# Reading the Interface of a Minibinder for a Fungal HAD Hydrolase

The target was a family IA HAD hydrolase from the Tremellomycetes fungi, or possibly one domain of it.

Target sequence: MMTTVNVADGWETPKAGPSKGTIAVDMDDVLSQTNATIVEMHNAFYDVQPPITLDDFKKYLYWNNRGWGTPQETIRMVKELEAAGLYARSLPVKGAKEGLERLKEMGYRLVIITARDEAQREGTEDWLAEHLPDRAFTHLAPTREEHEGHAAHKAVVSHKKRTKAEVVHQTGALFLIDDSAENAADAAGANPPVQVLLFGDYPWNNVVWPSKSGRPKGINGQDDSSKPQEEGEKGVEELTYVEREERGLQEEFEKKRLKAIEIGWTPDGVERVKDWKEVVNWVKEWEKRRKSL

The site consisted mainly of two helical stretches and their adjoining loops, with both nonpolar and charged side chains. The binder was an 89-residue minibinder that faced it with two helices.

Starting binder: SKYPKGSPEAKEARKIIQAQLKIIAAQKYGLFLKAEALNADIIKNKRIGSKEAKAQVVKDQALIEEIMAELMALTAEAEALAEEEKALD

Modelled complex:
Amino acid sequence: MMTTVNVADGWETPKAGPSKGTIAVDMDDVLSQTNATIVEMHNAFYDVQPPITLDDFKKYLYWNNRGWGTPQETIRMVKELEAAGLYARSLPVKGAKEGLERLKEMGYRLVIITARDEAQREGTEDWLAEHLPDRAFTHLAPTREEHEGHAAHKAVVSHKKRTKAEVVHQTGALFLIDDSAENAADAAGANPPVQVLLFGDYPWNNVVWPSKSGRPKGINGQDDSSKPQEEGEKGVEELTYVEREERGLQEEFEKKRLKAIEIGWTPDGVERVKDWKEVVNWVKEWEKRRKSL
Amino acid sequence: SKYPKGSPEAKEARKIIQAQLKIIAAQKYGLFLKAEALNADIIKNKRIGSKEAKAQVVKDQALIEEIMAELMALTAEAEALAEEEKALD
Repeated sequence: MMTTVNVADGWETPKAGPSKGTIAVDMDDVLSQTNATIVEMHNAFYDVQPPITLDDFKKYLYWNNRGWGTPQETIRMVKELEAAGLYARSLPVKGAKEGLERLKEMGYRLVIITARDEAQREGTEDWLAEHLPDRAFTHLAPTREEHEGHAAHKAVVSHKKRTKAEVVHQTGALFLIDDSAENAADAAGANPPVQVLLFGDYPWNNVVWPSKSGRPKGINGQDDSSKPQEEGEKGVEELTYVEREERGLQEEFEKKRLKAIEIGWTPDGVERVKDWKEVVNWVKEWEKRRKSL
Repeated sequence: SKYPKGSPEAKEARKIIQAQLKIIAAQKYGLFLKAEALNADIIKNKRIGSKEAKAQVVKDQALIEEIMAELMALTAEAEALAEEEKALD
């Protein structure tokens, strides 16, 4: 599910002395091992043959992968897993506590940016208090509350949703730590671009697909291309798993994916970090580059 | 396969396997509903926060672990039956 991020309108500025700035941190699979827990619960609750593994998550959106079905079926399944305790059951990502503490010690403020439903906010705060020490938690801003929890109205315009790039701009964050290749490409291609640390050695982010929003800029510093994007067929990487199955395109997708892995392309502004140790090291090197300029 | 393809014995074996798979699915659905109820109880008791409520949270968490183990065992049984059915082709 490609979603905009829900962010609290009145995000709190940490009450503190001087800071080096704000780092935006995604929740799922950056702080919480959400997909590992989903694999466990999905296999226990649903009868997918063969059972799914993390390797089946070839794309960030679940319905693009084996075991989920249509977007509507996927949304229902995710709500069922949430009701059965998905988030409370999830363990922290290895090194997350230490990494957050290190970034705080280095003088940064931290804000969590998450696409989790507002109904999950209190449970998410409870999880953070349980697994991440209060000192780190006091630097993690709350998520925005969505009123009306009506599913039909929630999907229309009754809830203003923002992209992660918009939230980064509105919070003034220096860069974003996110496990989603799609979110990374979109944010790096935004105007102005967002620096992204693409987190984790995960199957769903070993390919970064080009963002459709990233048009080349003209010589005048603005996109002066007047060629309309032809409304054409989606690439196989944009199809749901069911759509690829119906059209016989699973082999075509796999070939395209393997070629993209071999090429290893990332857009400017996206840097890979496999774990929290690499996050901290990247920030240290980034500080050196800023000072040397 | 143990039986000739399309034989009466293969058809009967497939019917037995399908009946077993339906029973497993019903058992898993019942366990899923219990897990949902236990999770709701955990959320409620964490908000209460009393000594008794905290003890109930621990008990509910243990029950969810038992349910997860039972679900995993049922899934493994369903997988084995699906392999047996596949071999009847």

Every structure and binding effect described here was computed, and none was measured. Each candidate added one mutation to the working design, meaning the best sequence up to that point.

## E79T

Binder Glu79, on helix 2, rested against target loop residues Gln49 and Pro51. Under E79T, predicted binding was better, and the mutation was kept. Thr79 only grazed those residues, so its contacts did not explain the gain.

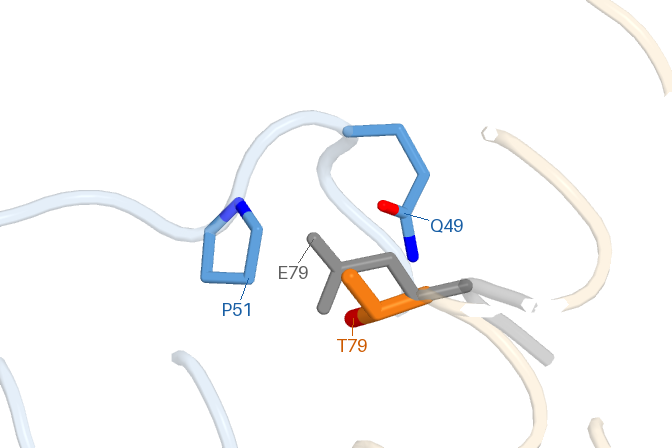
E79T beside target Gln49 and Pro51, with the old side chain in gray, the new one in orange and target residues in blue. The close-ups each come from a single predicted structure, whose polar contacts are dashed; only those that persist from model to model count as bonds in the text.

## L71Y

Binder Leu71, on helix 2, lay against target Ala44 and Phe45. Here's what L71Y did: it sharply lowered predicted affinity, so leucine stayed. The candidate could not be placed reliably on the target, perhaps because the tyrosine ring needed more room than was available.

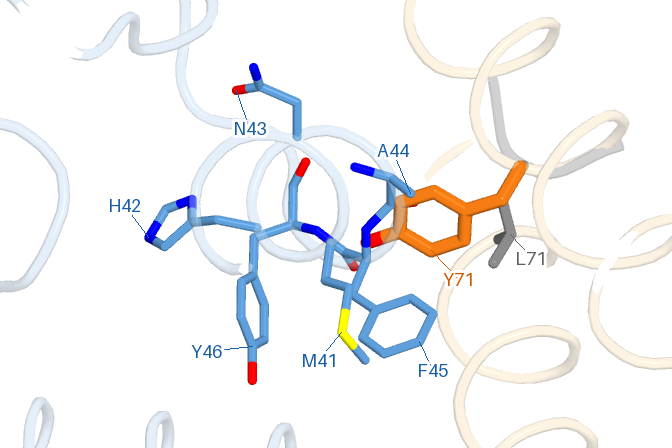
L71Y laid onto the earlier design's pose, with target residues Met41 through Tyr46.

## E65W

Binder Glu65, on helix 2, formed a salt bridge with target Arg89. The E65W substitution greatly reduced modelled affinity and was dropped. No dependable binding arrangement emerged. Tryptophan is bulky and cannot supply a negative charge, and either property may have hurt.

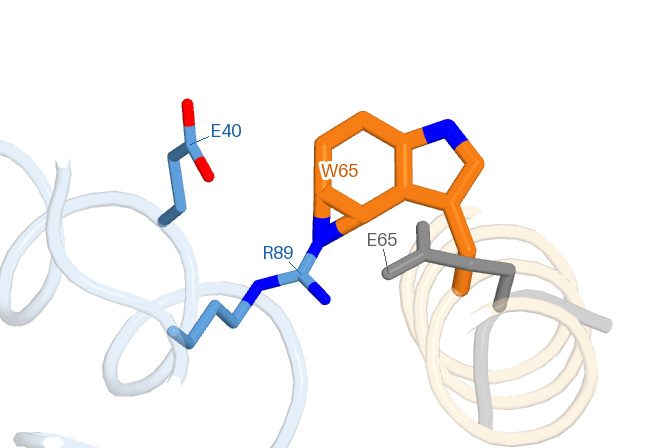
E65W with target Glu40 and Arg89.

## L71F

This mutation put phenylalanine where binder Leu71 met target Ala44 and Phe45. Relative to the working design, L71F was predicted to bind far worse, and it was discarded. Its placement was uncertain too. Since phenylalanine lacks tyrosine's hydroxyl, the large, rigid ring was the likely shared problem.

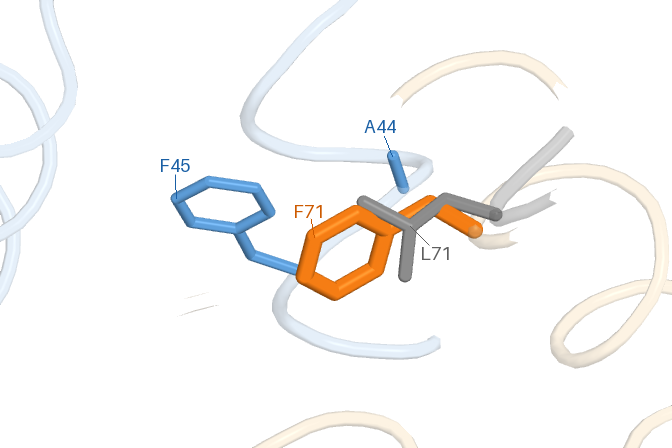
L71F with target Ala44 and Phe45.

## E65D

Binder Glu65, the partner of target Arg89, was shortened by one carbon. Given E65D, the candidate was expected to fall short of the working design in binding, so glutamate remained.

Asp65 still made the salt bridge, but contacts shifted elsewhere. Binder Met68, Met72 and Thr75 gained contacts around target Asn43 and Ala44, while binder Lys28 lost a hydrogen bond to the target's Tyr46 backbone and binder Ala82 left target Gln49. Charge alone was apparently insufficient, and glutamate's reach may have let the helices sit more favorably.

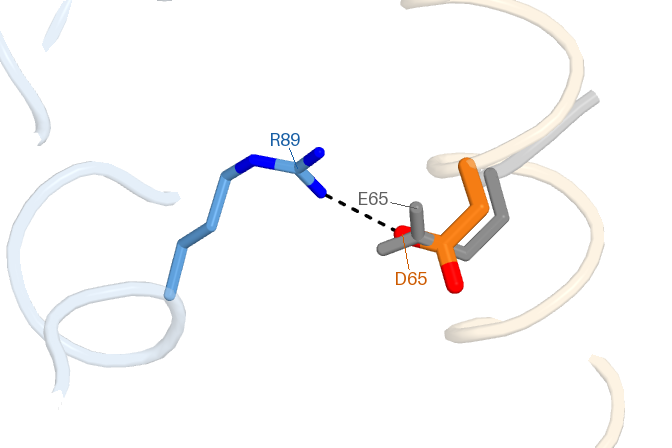
E65D with target Arg89.

## F32L

Binder Phe32, on helix 1, touched target Phe45, Glu80 and Ala84. With F32L, computed binding went up, and the mutation joined E79T in the working design. Leu32 stayed against target Phe45 and Glu80 but gave up Ala84. A smaller, more flexible side chain may have fitted this surface more easily.

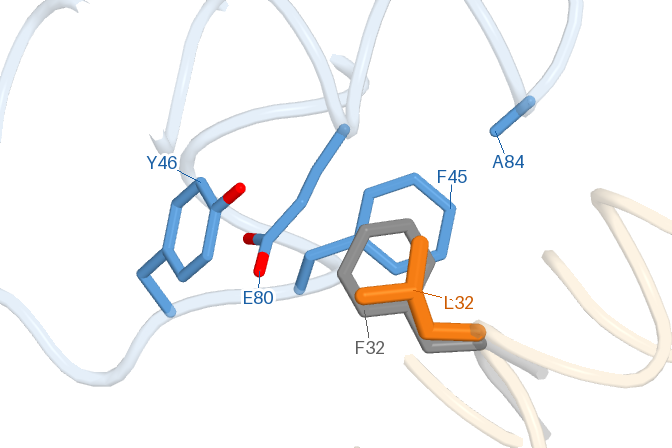
F32L with target Phe45, Tyr46, Glu80 and Ala84.

## E36D

Binder Glu36, on helix 1, lay across target Ala83 and Ala84. Under E36D, predicted binding was far worse, and the mutation was left out. There was no trustworthy model of the complex to show why. Aspartate offers less nonpolar surface to the alanines, which may have mattered in this particular working design.

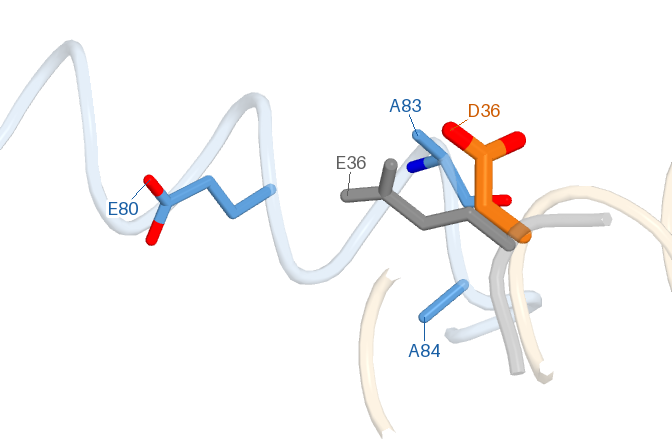
E36D with target Glu80, Ala83 and Ala84.

## L71G

This mutation removed the binder's Leu71 side chain from against target Ala44 and Phe45. What L71G did was raise predicted affinity by a large margin, and it was carried forward with E79T and F32L.

Gly71 itself only brushed target Asn43 and Ala44, but helix 1 found new contacts. Binder Ala25 met target Asp47, binder Lys28 gained packing against target Phe45, and binder Tyr29 hydrogen-bonded to target Glu80. In exchange, Lys28 lost its salt bridge to target Asp47 and its hydrogen bond to the target's Ala44 backbone.

Glycine usually destabilizes helices, but clearing space here probably let the binder settle differently. Crowding would also account for both aromatic results.

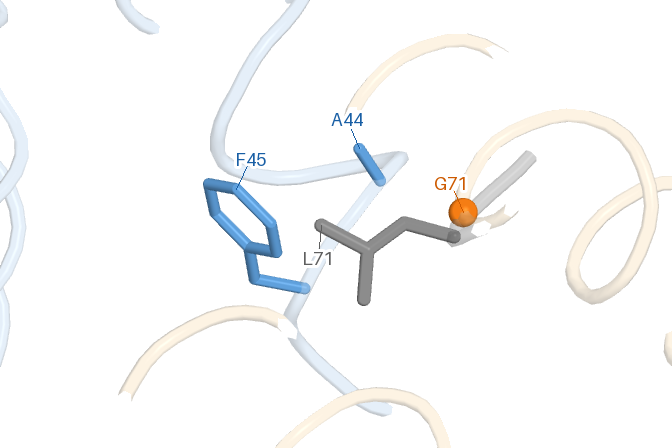
L71G with target Ala44 and Phe45.

## E36I

Isoleucine replaced binder Glu36 over target Ala83 and Ala84. The substitution was neutral for predicted affinity and was not kept. Ile36 touched both alanines and added target Glu80, suggesting that this working design did not need a charge there.

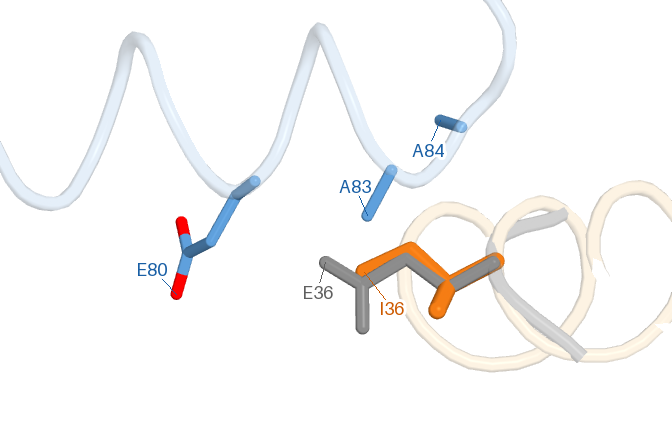
E36I with target Glu80, Ala83 and Ala84.

## M68Y

Binder Met68, on helix 2, nestled among target Glu40, Met41, Ala44, Phe45 and Arg89. Relative to the working design, M68Y was predicted to bind about the same, so methionine stayed. Tyr68 reached the same residues, although binder Asn39 lost its packing against target Ala83. This position seemed to have room for a ring.

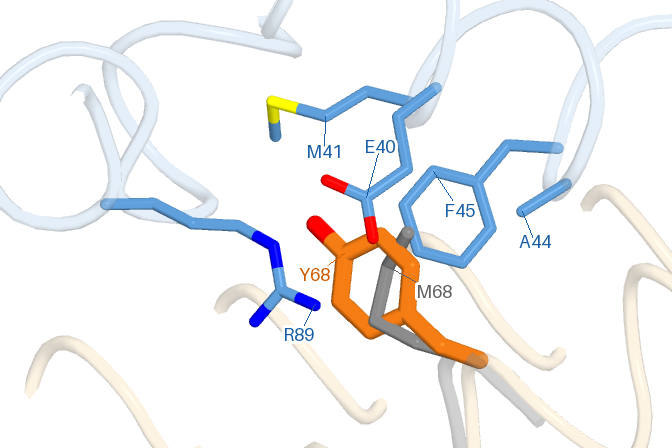
M68Y with target Glu40, Met41, Ala44, Phe45 and Arg89.

## L32K

Binder Leu32 by now touched target Phe45, Tyr46 and Glu80. Given L32K, the candidate was expected to roughly equal the working design in binding, and leucine was retained. Lys32 preserved those contacts and added a salt bridge to target Glu80, while binder Ala35 met target Phe45. Lysine's flexible carbon chain probably stood in for leucine, and the cost of shedding water may have offset the new charge pair.

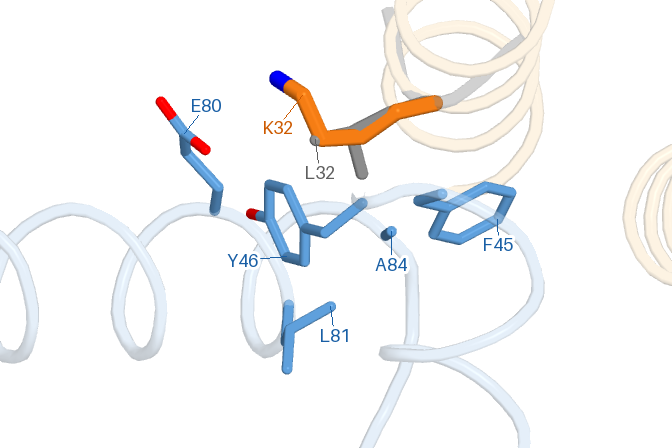
L32K with target Phe45, Tyr46, Glu80, Leu81 and Ala84.

## M72E

Binder Met72, on helix 2, leaned on target Asn43 and Ala44. With M72E, modelled binding stayed about level, and the working design was unchanged. Glu72 made no lasting contact with the target, which suggested that the methionine had contributed little.

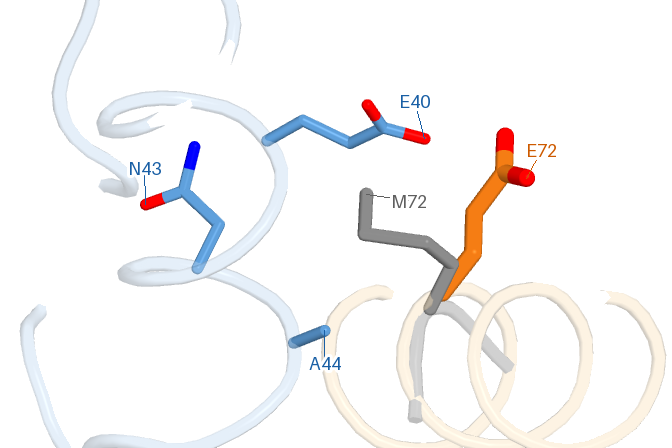
M72E with target Glu40, Asn43 and Ala44.

## A35V

Binder Ala35, on helix 1, only just reached target Phe45 and Ala84. Under A35V, predicted binding was essentially unaffected, so alanine remained. Val35 pressed against both residues, but packing was lost between binder Asn39 and target Ala83, and between binder Ile67 and target Phe45. The gains and losses may have cancelled.

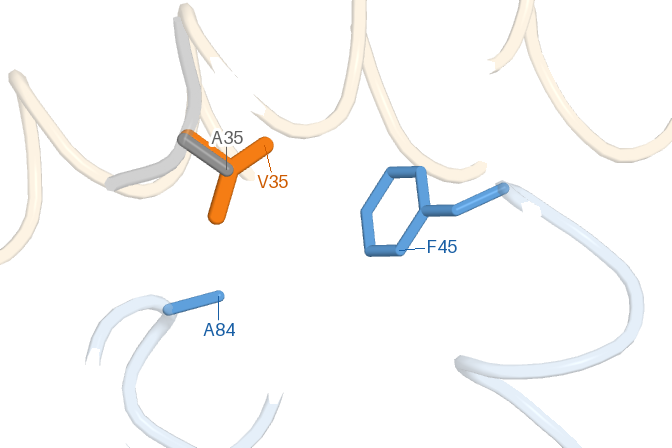
A35V with target Phe45 and Ala84.

## A25I

Binder Ala25, on helix 1, sat against target loop residue Asp47. Here's what A25I did: it left computed affinity about the same, and it was not adopted. Ile25 still touched that aspartate, and binder Ala35 gained contact with target Phe45. Extra nonpolar bulk probably had little to offer a charged neighbor.

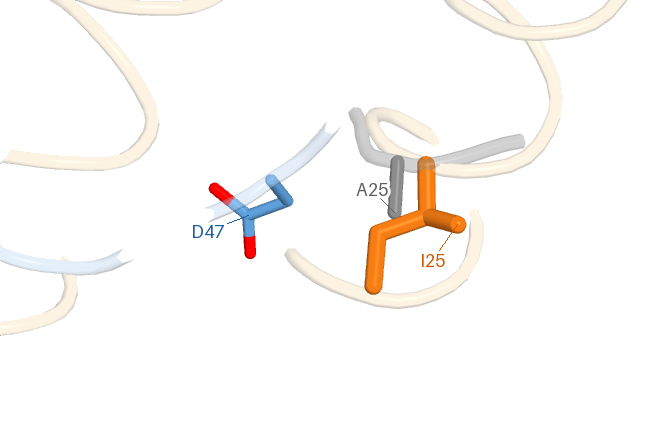
A25I with target Asp47.

## K28S

Binder Lys28, on helix 1, hydrogen-bonded to the backbone of target Asn43 and Tyr46 and lay against target Phe45. The K28S substitution was roughly neutral for predicted affinity, so lysine stayed. Ser28 retained only the Phe45 contact, while binder Thr75 gained packing against target Asn43. The lysine's hydrogen bonds were apparently dispensable or compensated for.

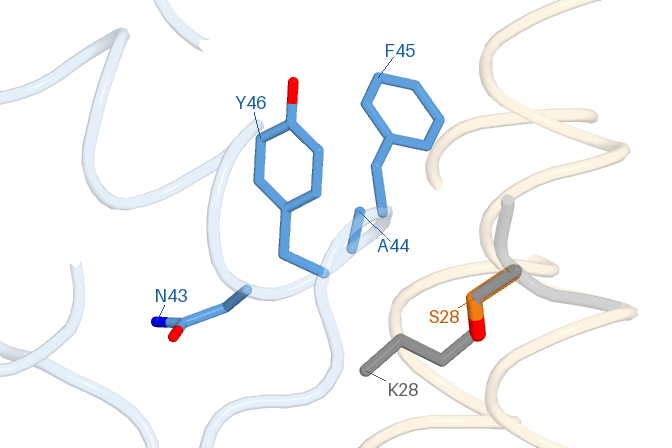
K28S with target Asn43, Ala44, Phe45 and Tyr46.

## E36D with Gly71 in place

Binder Glu36, still over target Ala83 and Ala84, was again changed to aspartate. Relative to the working design, this candidate was predicted to bind about equally, and it was not kept. Asp36 touched only target Ala83.

The earlier E36D candidate had fared far worse against its own parent, and only L71G separated the two backgrounds. The contacts that came with glycine may have made the binder less reliant on position 36.

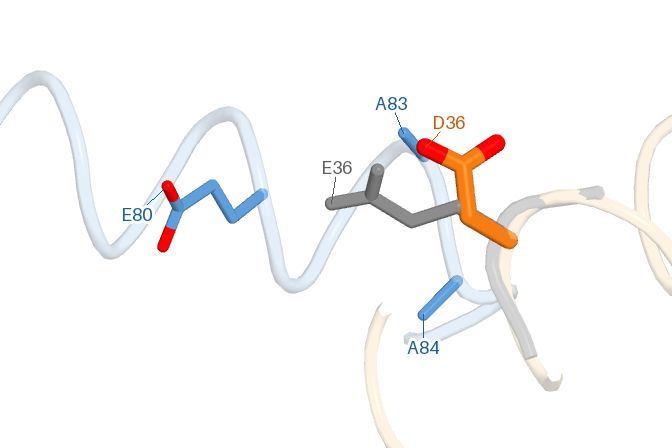
E36D beside target Glu80, Ala83 and Ala84.

## The resulting design: E79T/F32L/L71G

The best design overall carried E79T/F32L/L71G. It was predicted to bind far better than the start, and its interface was modelled with confidence.

Final binder: SKYPKGSPEAKEARKIIQAQLKIIAAQKYGLLLKAEALNADIIKNKRIGSKEAKAQVVKDQALIEEIMAEGMALTAEATALAEEEKALD

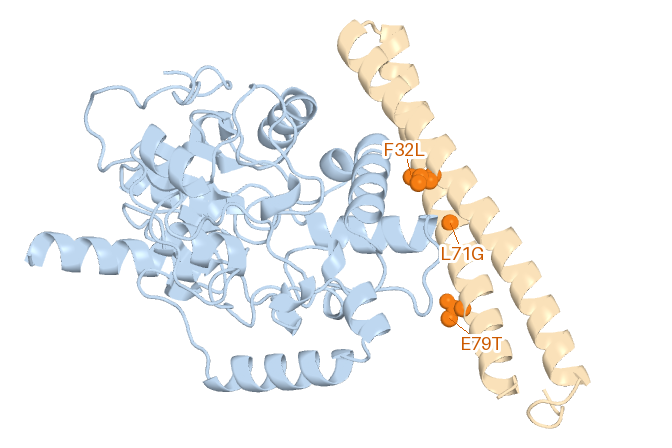
The whole final complex, with the target in pale blue, the binder in pale orange and side chains that differ from the start as orange spheres.

## What this target wants from a binder

The predictions favored nonpolar packing around target Phe45, supplied by binder Leu31, Leu32, Ile67 and Met68. At binder position 32, leucine beat phenylalanine and lysine matched leucine, while position 68 accepted methionine or tyrosine. The strongest preference was for minimal bulk at binder position 71, where glycine did best.

Around that center, the predictions favored glutamate at binder position 65 to reach target Arg89, and threonine over glutamate at position 79, where it hydrogen-bonded to target Gln49 in the final model. That model also had polar links from binder Tyr29, Asn39 and Arg47 to target Glu80, the Ala83 backbone and Glu122, respectively, though these binder positions were never varied.

The changes tried at binder positions 25, 28, 35 and 72 made little predicted difference, so an added contact did not guarantee a gain. The choices to avoid were aromatic rings at 71, tryptophan or aspartate at 65, and aspartate at 36 while leucine occupied 71.